Scientist: How does a minibinder hold a surface that combines a strand's backbone hydrogen-bonding groups, greasy side chains and scattered charges? That is the problem posed by this nitroreductase family protein from Prevotella.

The target sequence is: MSPTSKNQRSWQFIVVTDAAVLQEMSMAKDAGSAFLADAPMAIVVVGDAEQNSCWIEDGAIAAISMQYQIEDLGLGSCWIQIRGRHQKDGTSSNSVIQRLLHLHQSQDVLCVLAVGHPADVRKPQSEEMLKWEQVKYLK

The starting binder is: SSSSSIFVFNFSFKSVAGVFFLATLIALIVKQLLDSGGEDKEDVIEQAMAAVRDGLEEAEEEEDDEDEEEREERRRVLRSFLDQLERLRRR

Modelled complex:
Amino acid sequence: MSPTSKNQRSWQFIVVTDAAVLQEMSMAKDAGSAFLADAPMAIVVVGDAEQNSCWIEDGAIAAISMQYQIEDLGLGSCWIQIRGRHQKDGTSSNSVIQRLLHLHQSQDVLCVLAVGHPADVRKPQSEEMLKWEQVKYLK
Amino acid sequence: SSSSSIFVFNFSFKSVAGVFFLATLIALIVKQLLDSGGEDKEDVIEQAMAAVRDGLEEAEEEEDDEDEEEREERRRVLRSFLDQLERLRRR
């Protein structure tokens, strides 16, 4: 009945509030995810490259749009990168989340958004003075 | 109580504009769940369904000369979201 599934963009967004699952996700990479165990909620952003060749770009747009809307509602969020990250032993962070959430092997996790009250989700950014001062005029 | 603590939403889009609209709906659900402390899952789902139905009514009543394809995408996403919420309610 479905005409074509390969011509459609598709995403999966998984909202997790279970403390045990959040704790497991907090251990999915070697650094930068530990505070997830204390967050009240997370949104897992999942794409499928077989269905959408631009899944990374589209997933990033979705994730940042969610962060913007979350801030507008008086909440806070933190982007926890999963794609391209590993545990200390080299295990892919993506594969850890895939197994935890029973994802199909064609589905990949871009990121996890930790969501809650601002104090609960803010990641310390102590010495990284991110420098966007070098904006260039391209017109 | 923690009767259901993982919600899975699957969507397909034809345009990036649908993604922005979906992000708003998901953020509202997330806020309601945080405000309720995870209690009264059925009530949160019912409120979300009511909001989606209202959005569908507005989308069907407003016609202008702008991008009809984008409006149809929003209607499709809202109907998909409503269907997924209904399945969650029946669990």

Colleague: The design lays a strand alongside a target strand and a helix across the neighboring surface. All structures and outcomes here come from computation, not from measured affinities. Each candidate is compared with the parent, the best design so far.

Scientist: What about S to G at position 5 with F to Y at position 7?

Colleague: Binder S5 meets target T17 and D18, while F7 pairs with target V15. The candidate is predicted to bind better and becomes the parent. Y7 keeps that pairing, and G5 adds backbone bonding to target D18. Glycine's flexibility may help, though neither replacement is isolated.

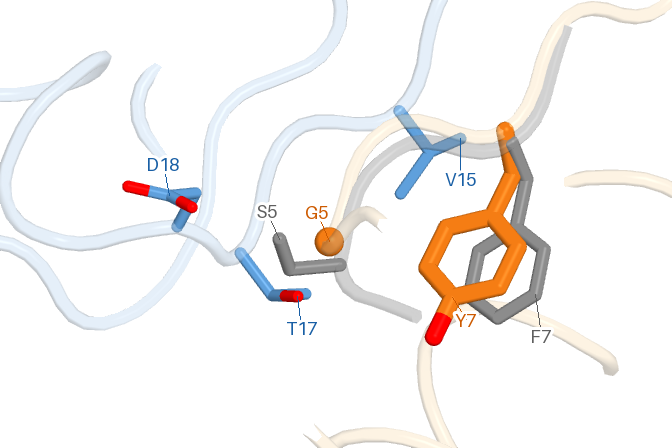
S to G at position 5 and F to Y at position 7 near target V15, T17 and D18, with old side chains gray, new ones orange and target residues blue. Only one of the repeated predictions is pictured each time, with dashes for its possible hydrogen bonds; only those that persist from model to model count as bonds in the text.

Scientist: And L to F at position 28 with V to I at position 30?

Colleague: L28 rests on target L73, and V30 on target V15, M41, I43 and V115. This is a poorer predicted binder. F28 only grazes L73, and I30 loses V15, so the larger side chains may fit less well.

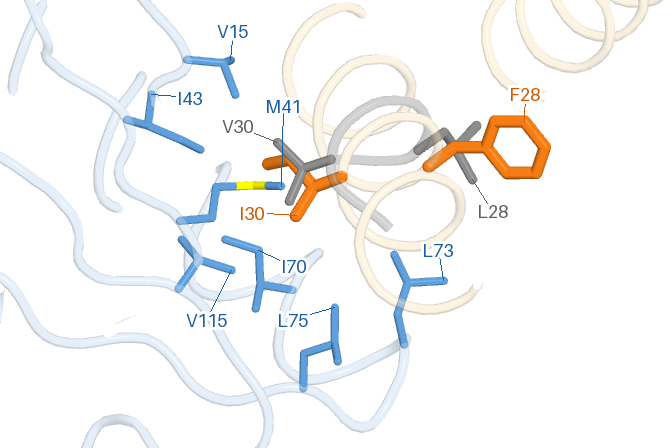
The replacements at positions 28 and 30 among target V15, M41, I43, L73 and V115.

Scientist: What does K to Q at position 14 do?

Colleague: K14, in a loop, brushes target N7, Q8 and R9. Predicted binding is essentially unchanged, so the parent stays. Q14 still skims Q8 and R9, suggesting the charge contributes little.

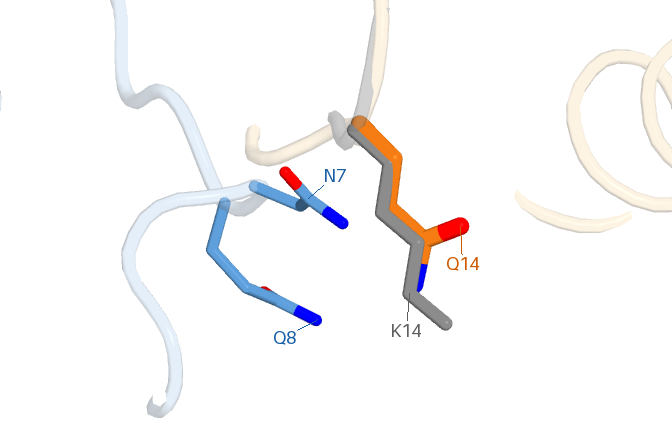
K to Q at position 14 beside target N7 and Q8.

Scientist: How about F to M at position 9 with K to N at position 41?

Colleague: F9 pairs with target F13 and leans on target V15, while binder K41 has no lasting target contact. The candidate is predicted to bind far worse, and cannot be placed reliably. Losing the ring is the likelier cause, though position 41 could affect the fold.

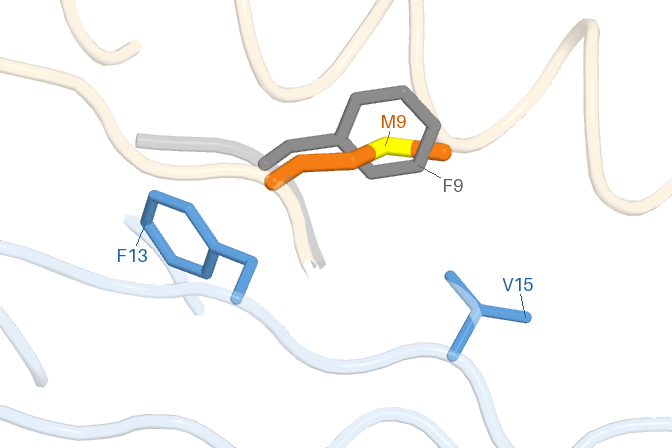
F to M at position 9 near target F13 and V15.

Scientist: Take F to D at position 13 with V to H at position 19.

Colleague: Binder F13 bonds to the backbone of target R9 and touches target W11. V19 meets target W11, I61 and A62. The pair is predicted to weaken binding. D13 loses the backbone bond and hardly reaches W11, while H19 trades I61 for target D58. Polar groups probably suit this greasy patch poorly.

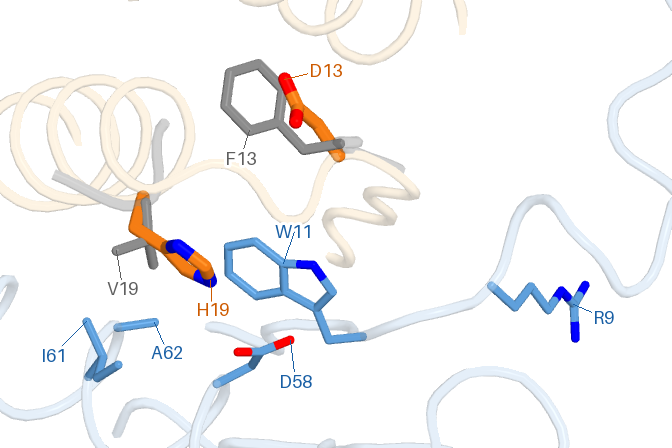
The replacements at positions 13 and 19 among target R9, W11, D58, I61 and A62.

Scientist: And K to W at position 14?

Colleague: K14 has only those glancing contacts with target N7, Q8 and R9. Tryptophan is predicted to diminish binding sharply, leaving no trustworthy arrangement. Since glutamine is tolerated, the bulky ring may crowd the site or distort the loop.

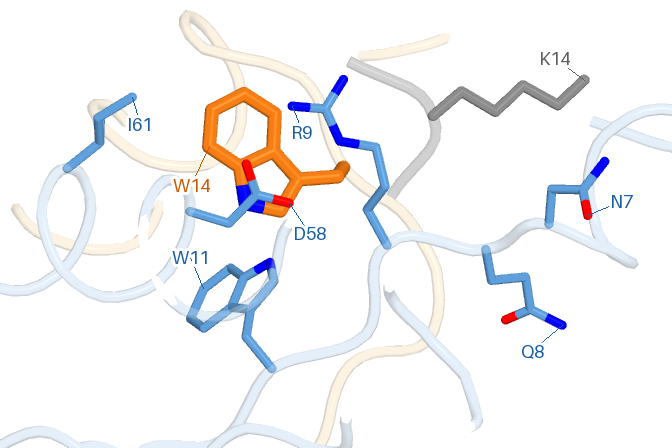
K to W at position 14 near target N7, Q8, R9, W11, D58 and I61.

Scientist: What about F to L at position 9 with A to S at position 23?

Colleague: F9 lies against target F13 and V15, and A23 against target S65 and M66. This is a much poorer predicted binder, whose placement is uncertain. Leucine may not substitute for the ring, or serine's hydroxyl may be costly to bury.

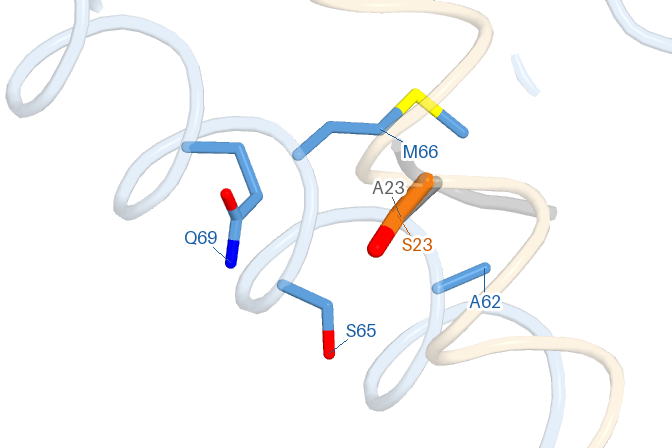
A to S at position 23 near target A62, S65, M66 and Q69.

Scientist: Consider L to M at position 28 with K to F at position 31.

Colleague: L28 touches target L73, and K31 spans target L73 and L75. Together the replacements are predicted to diminish binding. F31 keeps both contacts, but M28 scarcely meets L73. That loosening may matter, although lysine's loss could too.

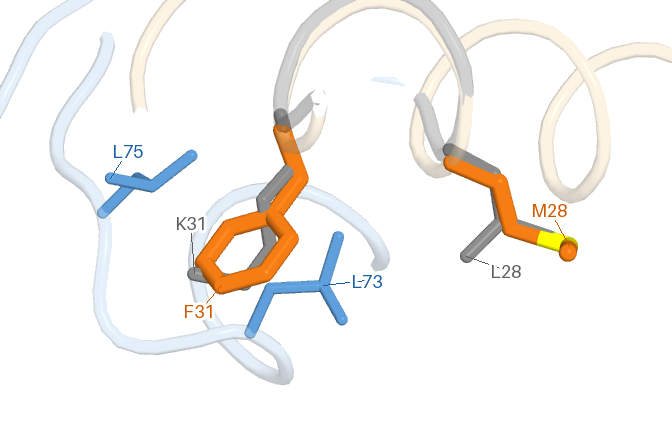
The replacements at positions 28 and 31 beside target L73 and L75.

Scientist: What happens with T to R at position 24?

Colleague: T24 hydrogen-bonds to target Q69. Arginine is predicted to strengthen binding, and this candidate becomes the parent. R24 keeps that bond, lies along Q69 and target L73, and forms a salt bridge with target D72. Binder A27 also gains target I70. Arginine's length probably lets it cover nonpolar surface while reaching the acid.

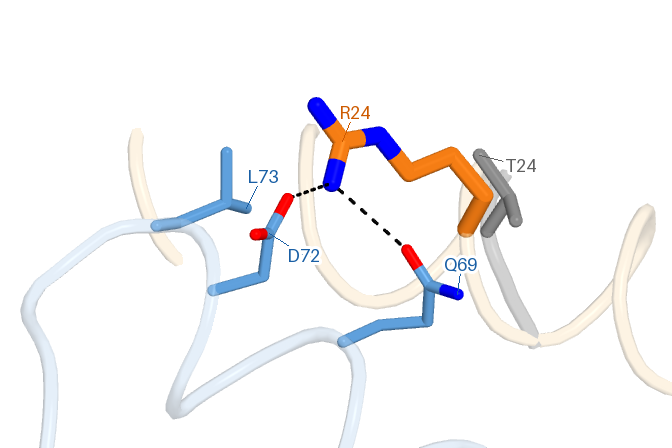
T to R at position 24 with target Q69, D72 and L73.

Scientist: And S to V at position 15?

Colleague: Binder S15 lightly touches target R9 and W11. The candidate is predicted to bind worse. The valine makes no persistent target contact, which explains little. Serine may better suit the turn into the helix.

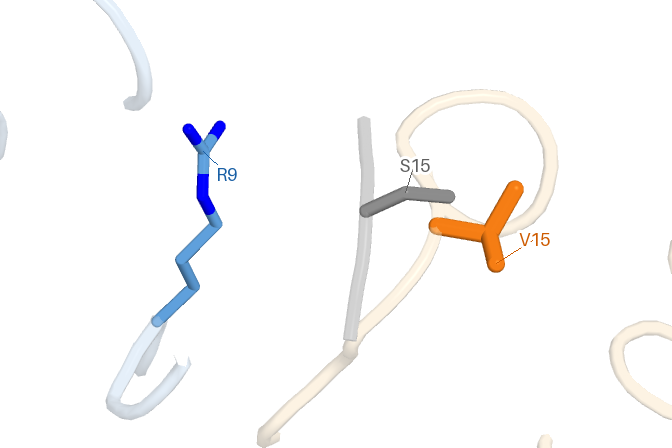
S to V at position 15 near target R9.

Scientist: How does K to S at position 31 fare?

Colleague: K31 lies across target L73 and L75. Shortening it is predicted to weaken binding. S31 hardly reaches either leucine, and binder A27 loses target I70. Lysine's long carbon chain apparently supplies useful packing.

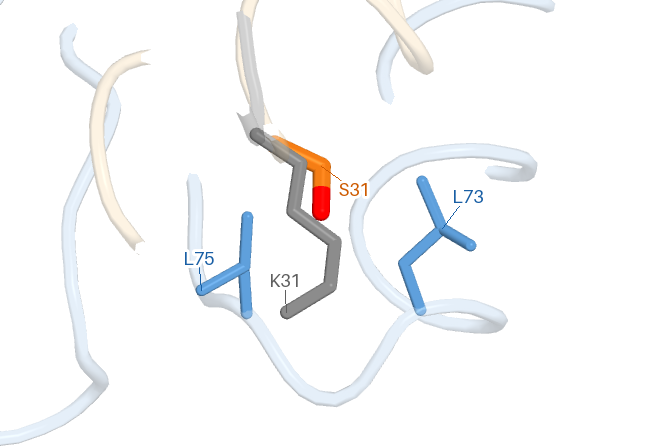
K to S at position 31 beside target L73 and L75.

Scientist: What about L to I at position 22?

Colleague: L22 sits against target F13. Isoleucine is predicted to boost binding and is carried into the new parent. I22 touches both target W11 and F13, and binder I26 picks up target F13. Branching nearer the backbone seems to fit these rings better.

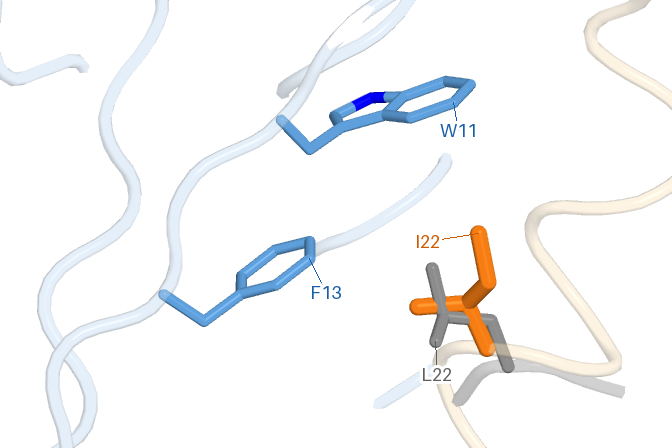
L to I at position 22 against target W11 and F13.

Scientist: Take F to V at position 9 with K to M at position 31.

Colleague: F9 engages target F13 and V15, and K31 target L73 and L75. The candidate is predicted to bind far worse, with no dependable binding geometry. Other replacements at position 31 leave the binder docked, whereas every candidate lacking F9 loses its placement. That implicates F9, though it never changes alone.

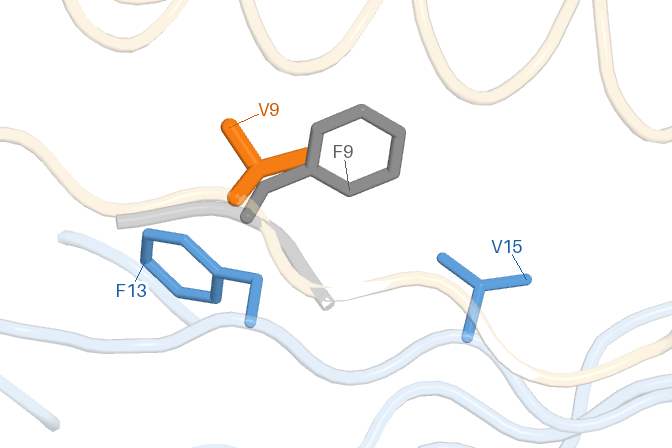
F to V at position 9 near target F13 and V15.

Scientist: And V to L at position 19?

Colleague: V19 contacts target W11, I61 and A62. Predicted binding stays about level, so the parent remains. L19 keeps I61 and A62, but both it and binder I22 lose W11. Binder F13 gains packing against target R9, perhaps compensating.

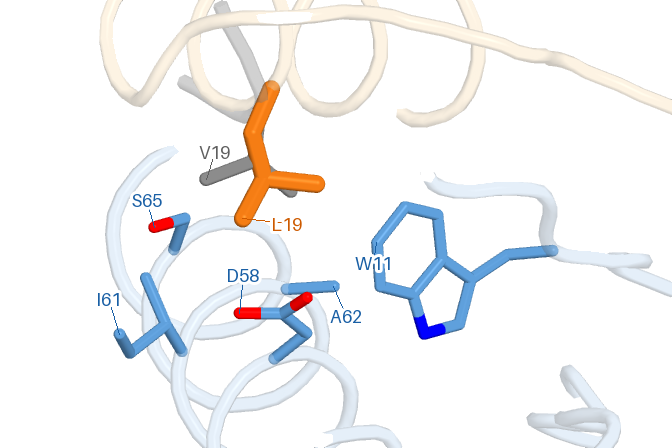
V to L at position 19 among target W11, D58, I61, A62 and S65.

Scientist: How about G to Y at position 5 with V to Y at position 19?

Colleague: G5 bonds to the backbone of target T17 and D18, and V19 sits among target W11, I61 and A62. The result is a poorer predicted binder. Y5 loses D18. Y19 reaches target R9 and hydrogen-bonds to target D58 but gives up A62, while binder V16 loses I61. The new bond apparently cannot offset those losses.

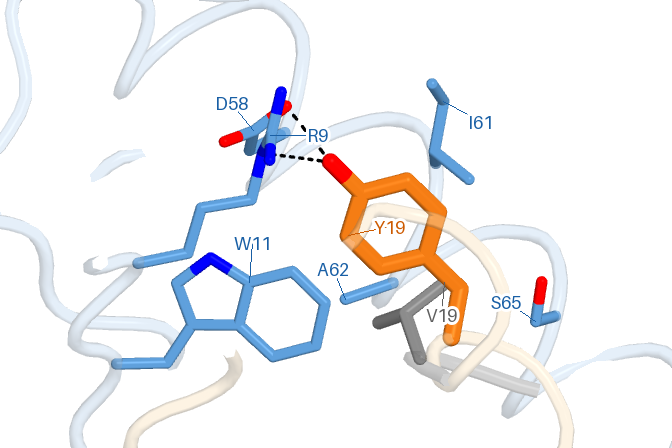
V to Y at position 19 among target R9, W11, D58, I61, A62 and S65.

Scientist: What does S to N at position 3 do?

Colleague: S3 makes no regular contact with the target. The candidate is predicted to bind about as well, and the parent stays. N3 is likewise unengaged, probably lying outside the interface.

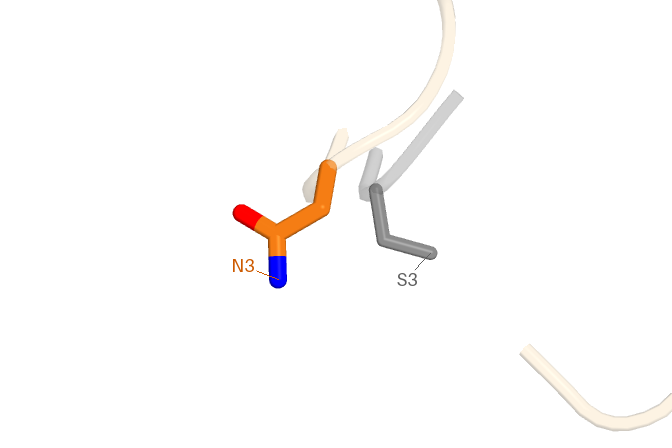
S to N at position 3, with no target residue close enough to draw.

Scientist: Which design is best overall?

Colleague: The one carrying G5, Y7, I22 and R24. It is predicted to bind far better than the start, with a confidently modelled interface.

Its sequence is: SSSSGIYVFNFSFKSVAGVFFIARLIALIVKQLLDSGGEDKEDVIEQAMAAVRDGLEEAEEEEDDEDEEEREERRRVLRSFLDQLERLRRR

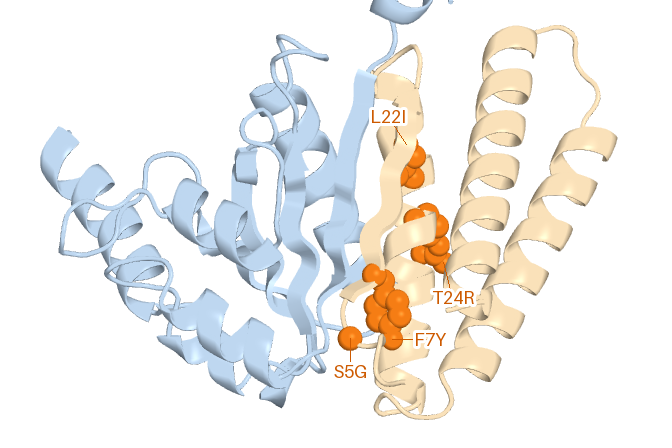
The final complex, with the target pale blue, the binder pale orange and side chains that differ from the start as orange spheres.

Scientist: So what does this target want?

Colleague: The predictions favor backbone pairing from binder G5 through F13 along target D18 to R9, apparently with aromatic rings at binder positions 9 and 13. On the binder's helix, they favor valine or leucine at 19, isoleucine against target W11 and F13 at 22, and arginine reaching target D72 at 24. K31 offers a long side chain for target L73 and L75. A23, L28 and V30 look worth keeping, though they change only in paired replacements. The predictions discourage tryptophan at 14, valine at 15, serine at 31 and, less certainly, polar groups in the patch around target W11.